The target is a DUF3850 domain-containing protein.

Target sequence: MEIRKKTWPELFQKMCDGKKTTDLRLADFNIAEGDTLVLEEYDPTLKKYTGRTLRMNVKNLTKVQLMDFHTSEDIQKHGHWVIELEK

Starting minibinder sequence: MSILEILKKILNGDYEVEDIIKVQKEVKRVSKKHGDKEGEKIVRKLVKHIGDPEIFKEAAKALEKFFKKYS

Co-folded model of the target and the binder:
């Protein structure tokens, strides 16, 4: 399964360099070990995709609850994925 | 590491789960101390949109302003 996510340039570059190997996202989508996460570089100043992409394999998943107070229905309902990635 | 330094890490894409937890805890403390709920609204937006190129970074910048107000 391929999942595509917008990624801003600084974070995208860290993923390219191997300096960051985890992606943290709201768990409002399905994802499993063995899936492919396609990072699509997106410049928020220009509001455009730059054209660079990076394909990463989902190595491991952990679901966490990041809010310890009741403030948002989406956060309470879904939690967050901690996605460990490998090239 | 100060809260402003942590927010700078977030803006550079150099953040982990622990950093997000620290930001939430400090927002809760400062909001309670000063009776100002604005920071809590911003951190909800931050946590909901982690990794989003626009909304996540905007929320992080807004939190910098919130903490500077009380620094």
């Amino acid at each position: 399964m391929e999942i595509r996510k917008k990624t801003w340039p600084e974070l995208f570059q860290k993923m390219c360099d191997g300096k960051k190997t985890t992606d943290l996202r709201l768990a409002d989508f399905n994802i499993a070990e063995g899936d492919t996460l396609v990072l699509e570089e997106y410049d928020p100043t220009l509001k455009k995709y730059t054209g660079r992409t990076l394909r990463m394999n989902v190595k491991n998943l952990t679901k966490v609850q990041l809010m310890d107070f009741h403030t948002s229905e989406d956060i309470q309902k879904h939690g967050h994925w901690v996605i460990e990635l490998e090239k | 590491m100060s809260i402003l330094e942590i927010l700078k890490k977030i803006l550079n894409g150099d953040y982990e789960v622990e950093d997000i937890i620290k930001v939430q805890k400090e927002v809760k403390r400062v909001s309670k101390k000063h009776g100002d709920k604005e920071g809590e609204k911003i951190v909800r937006k931050l946590v909901k949109h982690i990794g989003d190129p626009e909304i996540f970074k905007e929320a992080a910048k807004a939190l910098e302003k919130f903490f500077k107000k009380y620094s």

All structures and binding outcomes here are computed predictions, not experimental measurements.

## Mutant 1

Due to G13L/P53G/K57E, the predicted interaction is severely undermined. No reliable complex emerges. In the starting binder, Pro53 rests against target Lys6, Trp8 and Tyr42, and Lys57 pairs with target Glu10. Removing the proline ring and placing an acid near Glu10 may both contribute.

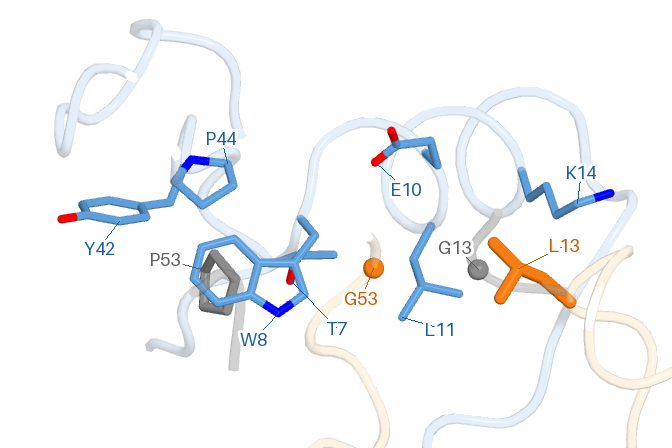
G13L/P53G near target Trp8, Lys14 and Tyr42, with old side chains gray, new ones orange and target residues blue. Here and below, any dashes link polar atoms that lie close in one sampled model; the text goes by what most predictions agree on, which may be fewer bonds.

## Mutant 2

Should L11F/V17E/K48E be adopted, the target is expected to be held more weakly. Binder residue 17 leaves target Leu24 and brings a charge against the nonpolar Val64 and Leu66. Binder residue 48 trades its salt bridge with target Asp74 for a hydrogen bond to Ser72. Either exchange could be unfavorable.

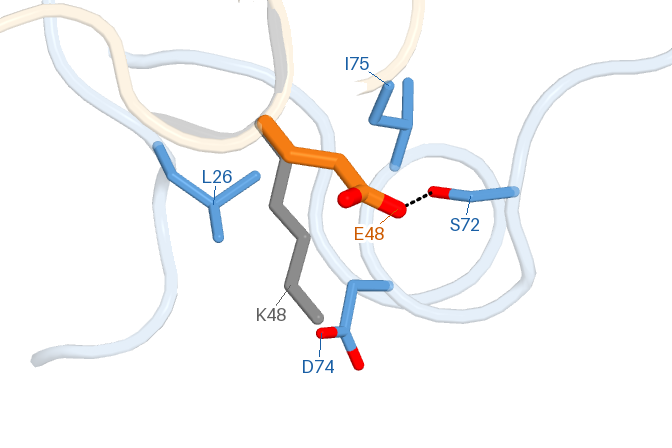
K48E near target Ser72, Asp74 and Ile75.

## Mutant 3

If L11F/G13L/I21N/K28I goes ahead, the starting design is predicted to remain by far the better binder. The mutant cannot be placed with confidence, although the replaced residues only graze the target. Binder Gly13 lies in a loop beside target Trp8 and Lys14, where a side chain may not fit.

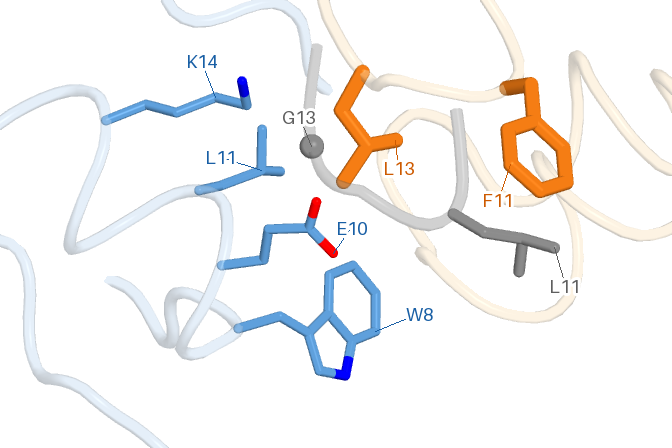
G13L/L11F near target Trp8, Glu10, Leu11 and Lys14.

## Mutant 4

Y15Q/V43M/E54L/F56W amounts to a predicted setback. Binder residue 15 keeps its backbone hydrogen bond to target Lys20 but no longer lies against Trp8, while binder residue 54 moves from target Tyr42 and Pro44 to Lys47. Reduced aromatic packing around Trp8 is a plausible cost, even though the binder's new Trp56 still reaches it.

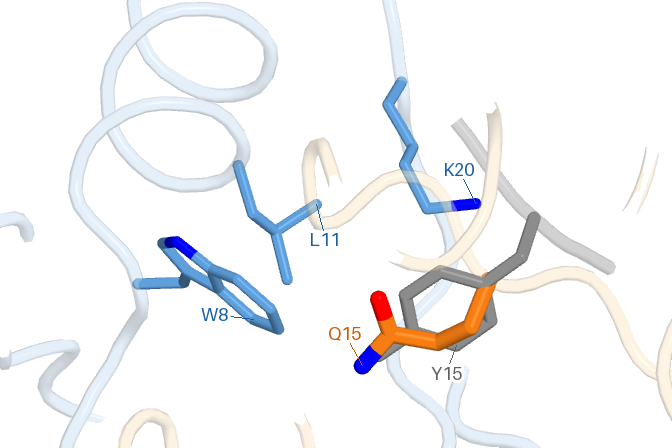
Y15Q near target Trp8, Leu11 and Lys20.

## Mutant 5

N12K/K57L/E58K, compared with the starting design, is predicted to greatly enhance affinity. Binder Leu57 gives up lysine's salt bridge to target Glu10 but stays against Trp8, whose indole ring may prefer a nonpolar neighbor. Binder Lys12 only brushes the target and Lys58 has no persistent contact, although their charge may complement Glu10.

Elsewhere, binder Ile21 and Val43 gain contact with target Leu66 and Phe69, respectively. No single substitution can be credited, and all three are carried forward.

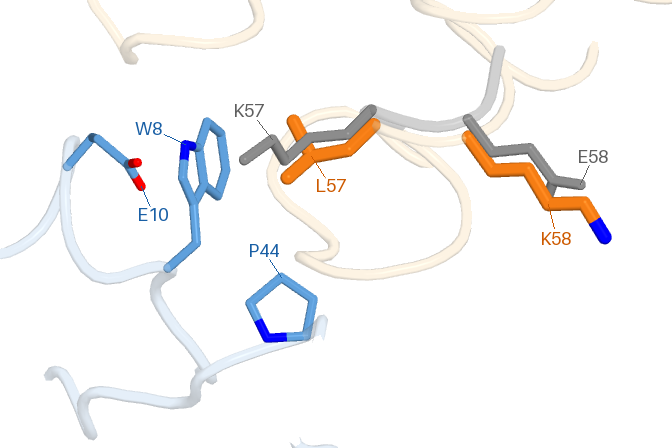
K57L/E58K near target Trp8, Glu10 and Pro44.

## Mutant 6

Due to E16W/V17W/V47W/I50Y, the modelled interaction falls far below that of the best design so far. No dependable binding mode remains. Binder Glu16 had bonded to target Lys20 and Thr22, while binder Val17, Val47 and Ile50 covered target Leu24, Leu66 and Ile75. The aromatics remove that charge pairing and together may overfill the nonpolar patch.

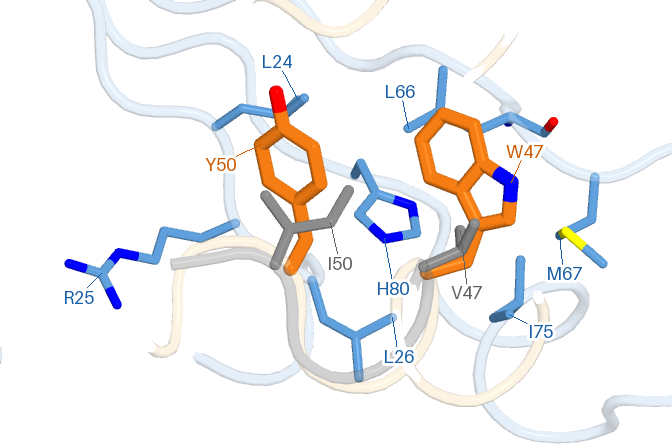
V47W/I50Y laid onto the earlier design's pose, near target Leu24, Leu66, Ile75 and His80.

## Mutant 7

Should G13D/K28L/R44D be adopted, the predicted hold on the target will be much weaker. The binder's placement becomes uncertain. Previously, its Lys28 lay against target Phe69, and its Gly13 and Arg44 made only glancing contacts. Losing the loop glycine is again a candidate cause, but the contacts do not settle it.

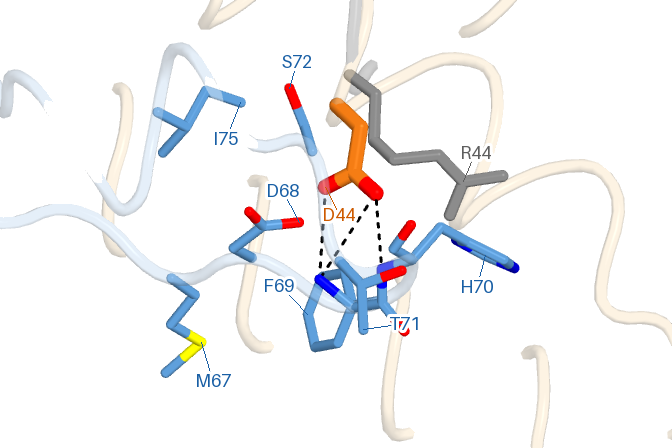
R44D near target Met67, Thr71, Ser72 and Ile75.

## Mutant 8

If K28Y/P53W/E54Y goes ahead, the best design so far is expected to remain much the stronger binder. The mutant yields no credible complex. Tryptophan probably cannot occupy the niche of binder Pro53 among target Lys6, Trp8 and Tyr42, and replacing binder Glu54 removes the carboxylate beside Tyr42, its hydrogen-bond partner.

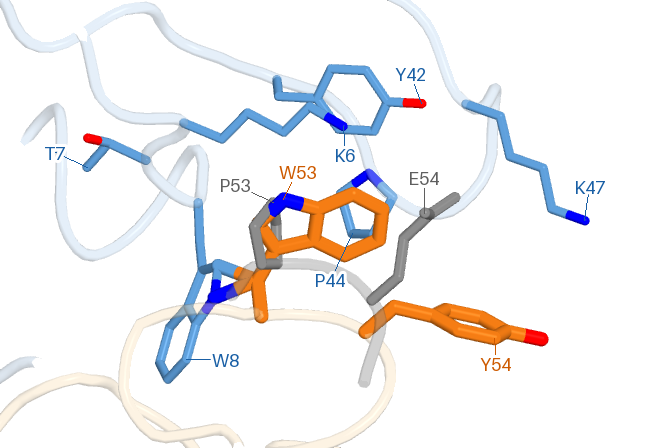
P53W/E54Y near target Lys6, Trp8 and Tyr42.

## Mutant 9

The prediction for R44K/G51S/P53G is a large setback. Binder Ser51 bonds to the backbone of target Leu24, replacing glycine's backbone hydrogen bond to Arg25. Binder Gly53 retains little of proline's packing, and binder Leu11 and Tyr15 lose their interactions with target Trp8. The altered loop appears to unseat neighboring parts of the interface.

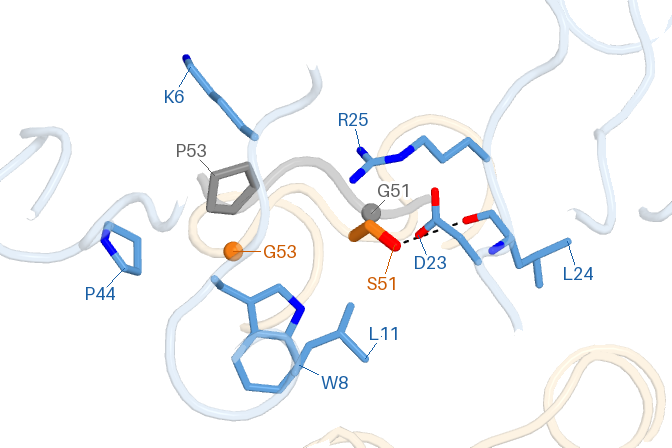
G51S/P53G near target Trp8, Leu24 and Arg25.

## Mutant 10

I21Q/K25M/D52E, compared with the best design so far, is predicted to roughly preserve affinity. Binder Gln21 meets target Leu66 as isoleucine did, and binder Glu52 remains marginal to target Arg25. Binder Met25 adds contact with target Met67 without evident net benefit. These substitutions are not carried forward.

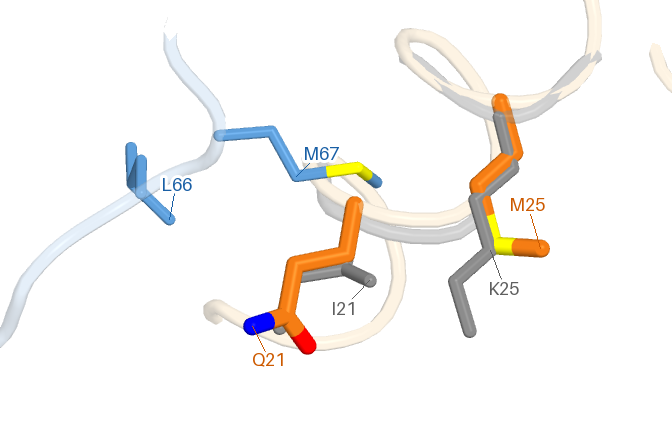
I21Q/K25M near target Leu66 and Met67.

## Mutant 11

Due to K28L/D52E/A60V/E64M, the predicted interaction is reinforced. The contacts explain little. Binder residue 28 loses its contact with target Phe69, binder Glu52 still only skims target Arg25, and binder Val60 and Met64 have no lasting target partner. Binder Glu54 does regain target Pro44, so a subtle change in helix packing is possible. All four substitutions are carried forward.

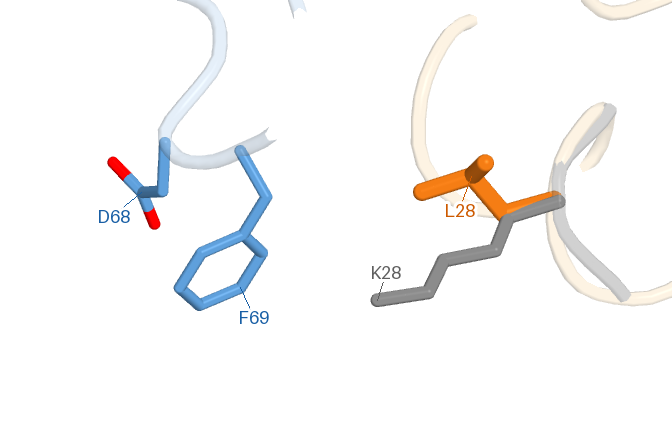
K28L near target Asp68 and Phe69.

## Mutant 12

Should G13Y/D14Q/E16I/G51D be adopted, the target is expected to be held far more weakly. No well-defined complex is obtained. The binder loses Asp14 and Glu16, acids that faced target Lys14 and Lys20. It also loses two loop glycines, including Gly51 at target Arg25, so both charge pairing and loop shape probably suffer.

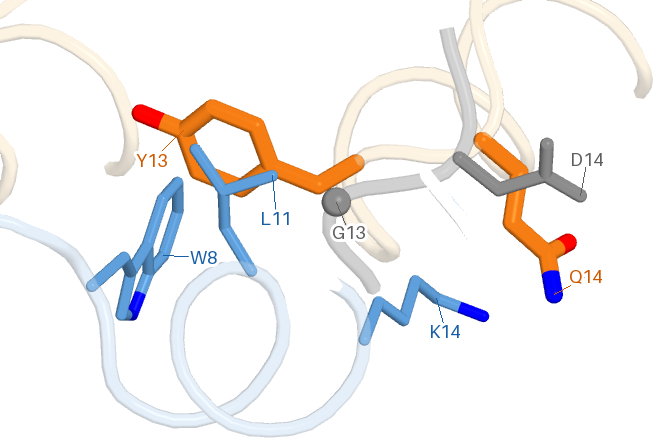
G13Y/D14Q near target Trp8, Leu11 and Lys14.

## Mutant 13

If I10L/Y15E/R44N/F56L goes ahead, the best design so far will keep a wide lead in predicted binding. Target Trp8 loses its contact with binder residue 15 and meets leucine instead of a ring at binder position 56. The bond from binder Gly51 to target Arg25 also disappears. New hydrogen bonds from binder Asn44 to target Asp68 and Phe69, and salt bridges from binder Asp14, apparently cannot compensate.

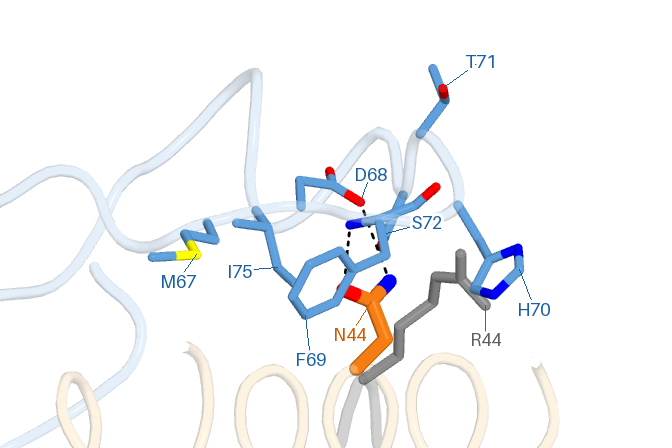
R44N near target Asp68, Phe69 and Thr71.

## Mutant 14

Q24A/E52N/E54D is a computed setback. Binder Ala24 scarcely reaches target Met67, against which glutamine rested. Binder Asp54 gains a salt bridge to target Lys6 but loses the Tyr42 hydrogen bond and the Pro44 contact. The longer side chains may span these gaps better.

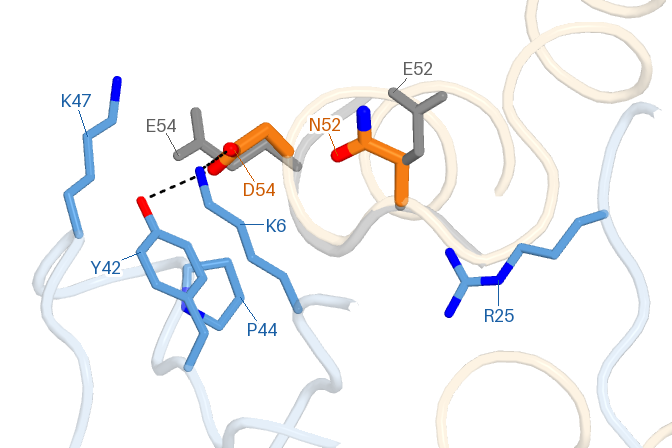
E54D/E52N near target Lys6, Arg25, Tyr42 and Pro44.

## Mutant 15

V43M/R44A/L57Y, compared with the best design so far, is predicted to reduce affinity. Binder Met43 gains target Phe69, and binder Tyr57 touches target Pro44 as well as Trp8. These additions may be offset by trimming binder Arg44, or by repulsion as binder Lys58 approaches target Lys47.

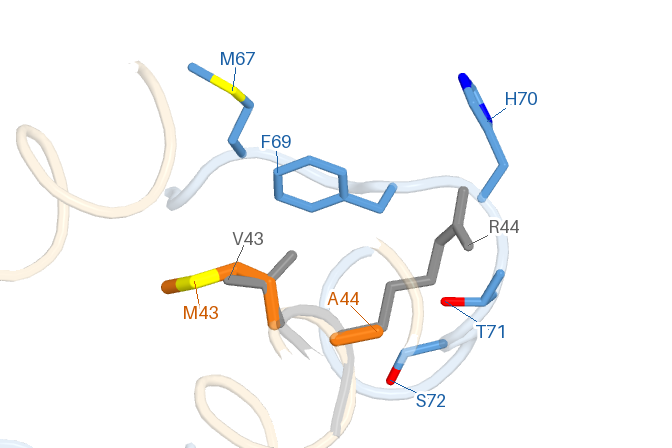
R44A/V43M near target Met67, Phe69 and Thr71.

## Mutant 16

Due to Q24A/V47L/G51A/E54D, the modelled interaction is strongly undermined. Binder Ala51 touches target Arg25 but lacks glycine's backbone hydrogen bond, and binder Leu47 shifts from target Leu66 to Met67. Binder Glu16 loses its bonds to target Lys20 and Thr22, and binder residue 54 leaves target Tyr42. Small additions of bulk may displace the binder.

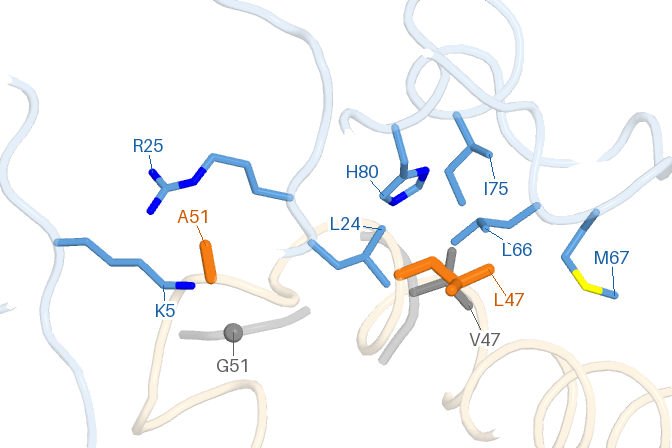
V47L/G51A near target Arg25, Leu66, Met67 and His80.

## Mutant 17

Should I10E/E16D/I50Y be adopted, the predicted grip on the target will be far looser. The bound arrangement is unresolved. Binder Asp16 may be too short to engage target Lys20 and Thr22, and binder Tyr50 introduces a hydroxyl where isoleucine met the nonpolar target Leu24.

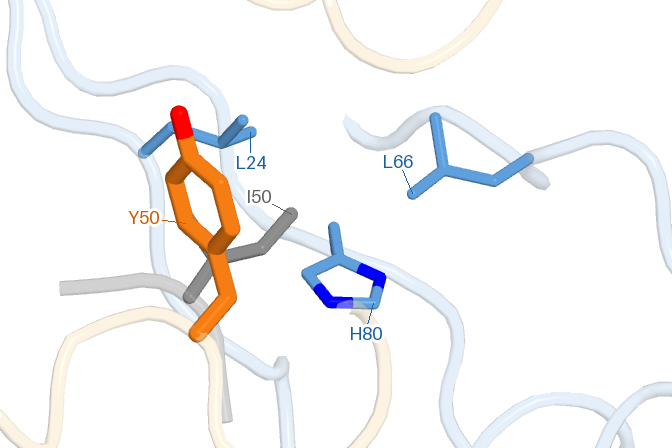
I50Y near target Leu24, Leu66 and His80.

## Mutant 18

If V43I/V47L/I50W/L57F goes ahead, the best design so far is expected to remain the better binder. Binder Trp50 still lies against target Leu24, so a large ring can be accommodated there. However, binder Leu47 again trades target Leu66 for Met67, and binder Asp14 and Glu16 disengage from target Lys14, Lys20 and Thr22. These losses may outweigh the added packing.

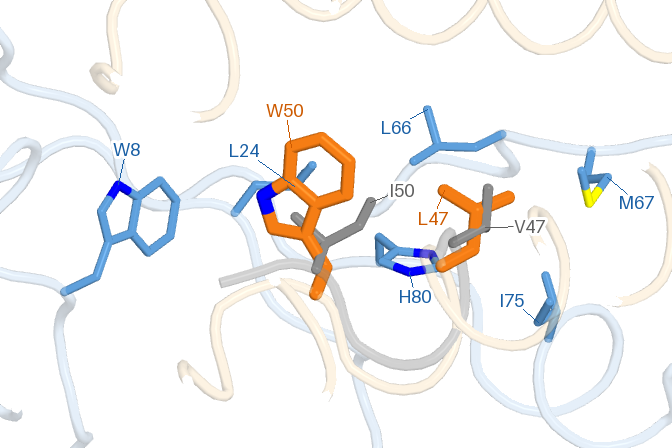
V47L/I50W near target Leu24, Leu66, Met67 and Ile75.

## Mutant 19

For K12N/K41R/F66W, the predicted result is a major setback. Reverting binder residue 12 to asparagine removes a faint contact with target Trp8 and a positive charge near Glu10. Binder Arg41 only grazes target His70, and binder Trp66 makes no stable target contact. Charge or folding effects are possible, but the contacts do not explain so large a decline.

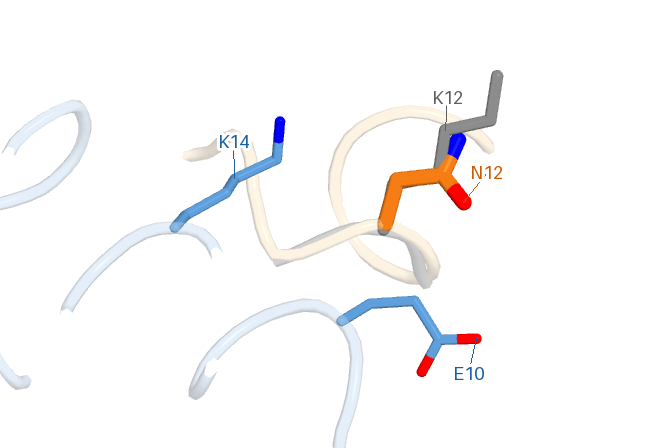
K12N near target Glu10 and Lys14.

## Final design and target preferences

Mutant 11 is the best design overall. It carries N12K/K28L/D52E/K57L/E58K/A60V/E64M and is predicted to bind far better than the starting design, with a confidently modelled interface.

Final sequence: MSILEILKKILKGDYEVEDIIKVQKEVLRVSKKHGDKEGEKIVRKLVKHIGEPEIFLKAVKALMKFFKKYS

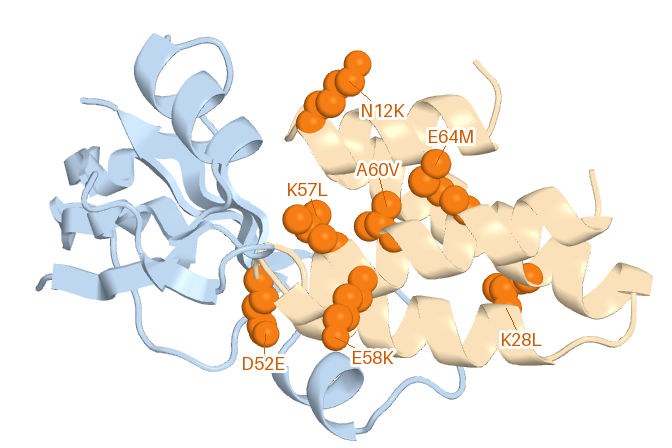
The final complex, with the target pale blue, the binder pale orange and side chains that differ from the start as orange spheres.

The predictions favor a binder that surrounds target Trp8 with aromatic Tyr15 and Phe56, compact Pro53 and nonpolar Leu57. They also favor modest aliphatic side chains at binder positions 17, 47 and 50 against target Leu24, Leu66 and Ile75. The preferred polar anchors are binder Glu16 to target Lys20 and Thr22, binder Lys48 to target Asp74, and binder Glu54 to target Tyr42. Lysine at binder position 12 may also help.

Every mutant replacing binder Gly13, Gly51 or Pro53 fares far worse in the predictions, which also disfavor shortening the anchoring glutamates or enlarging binder Val47 and Ile50. Extra peripheral contacts do not appear to offset such changes. Because all substitutions come in groups, these preferences for individual positions remain inferences.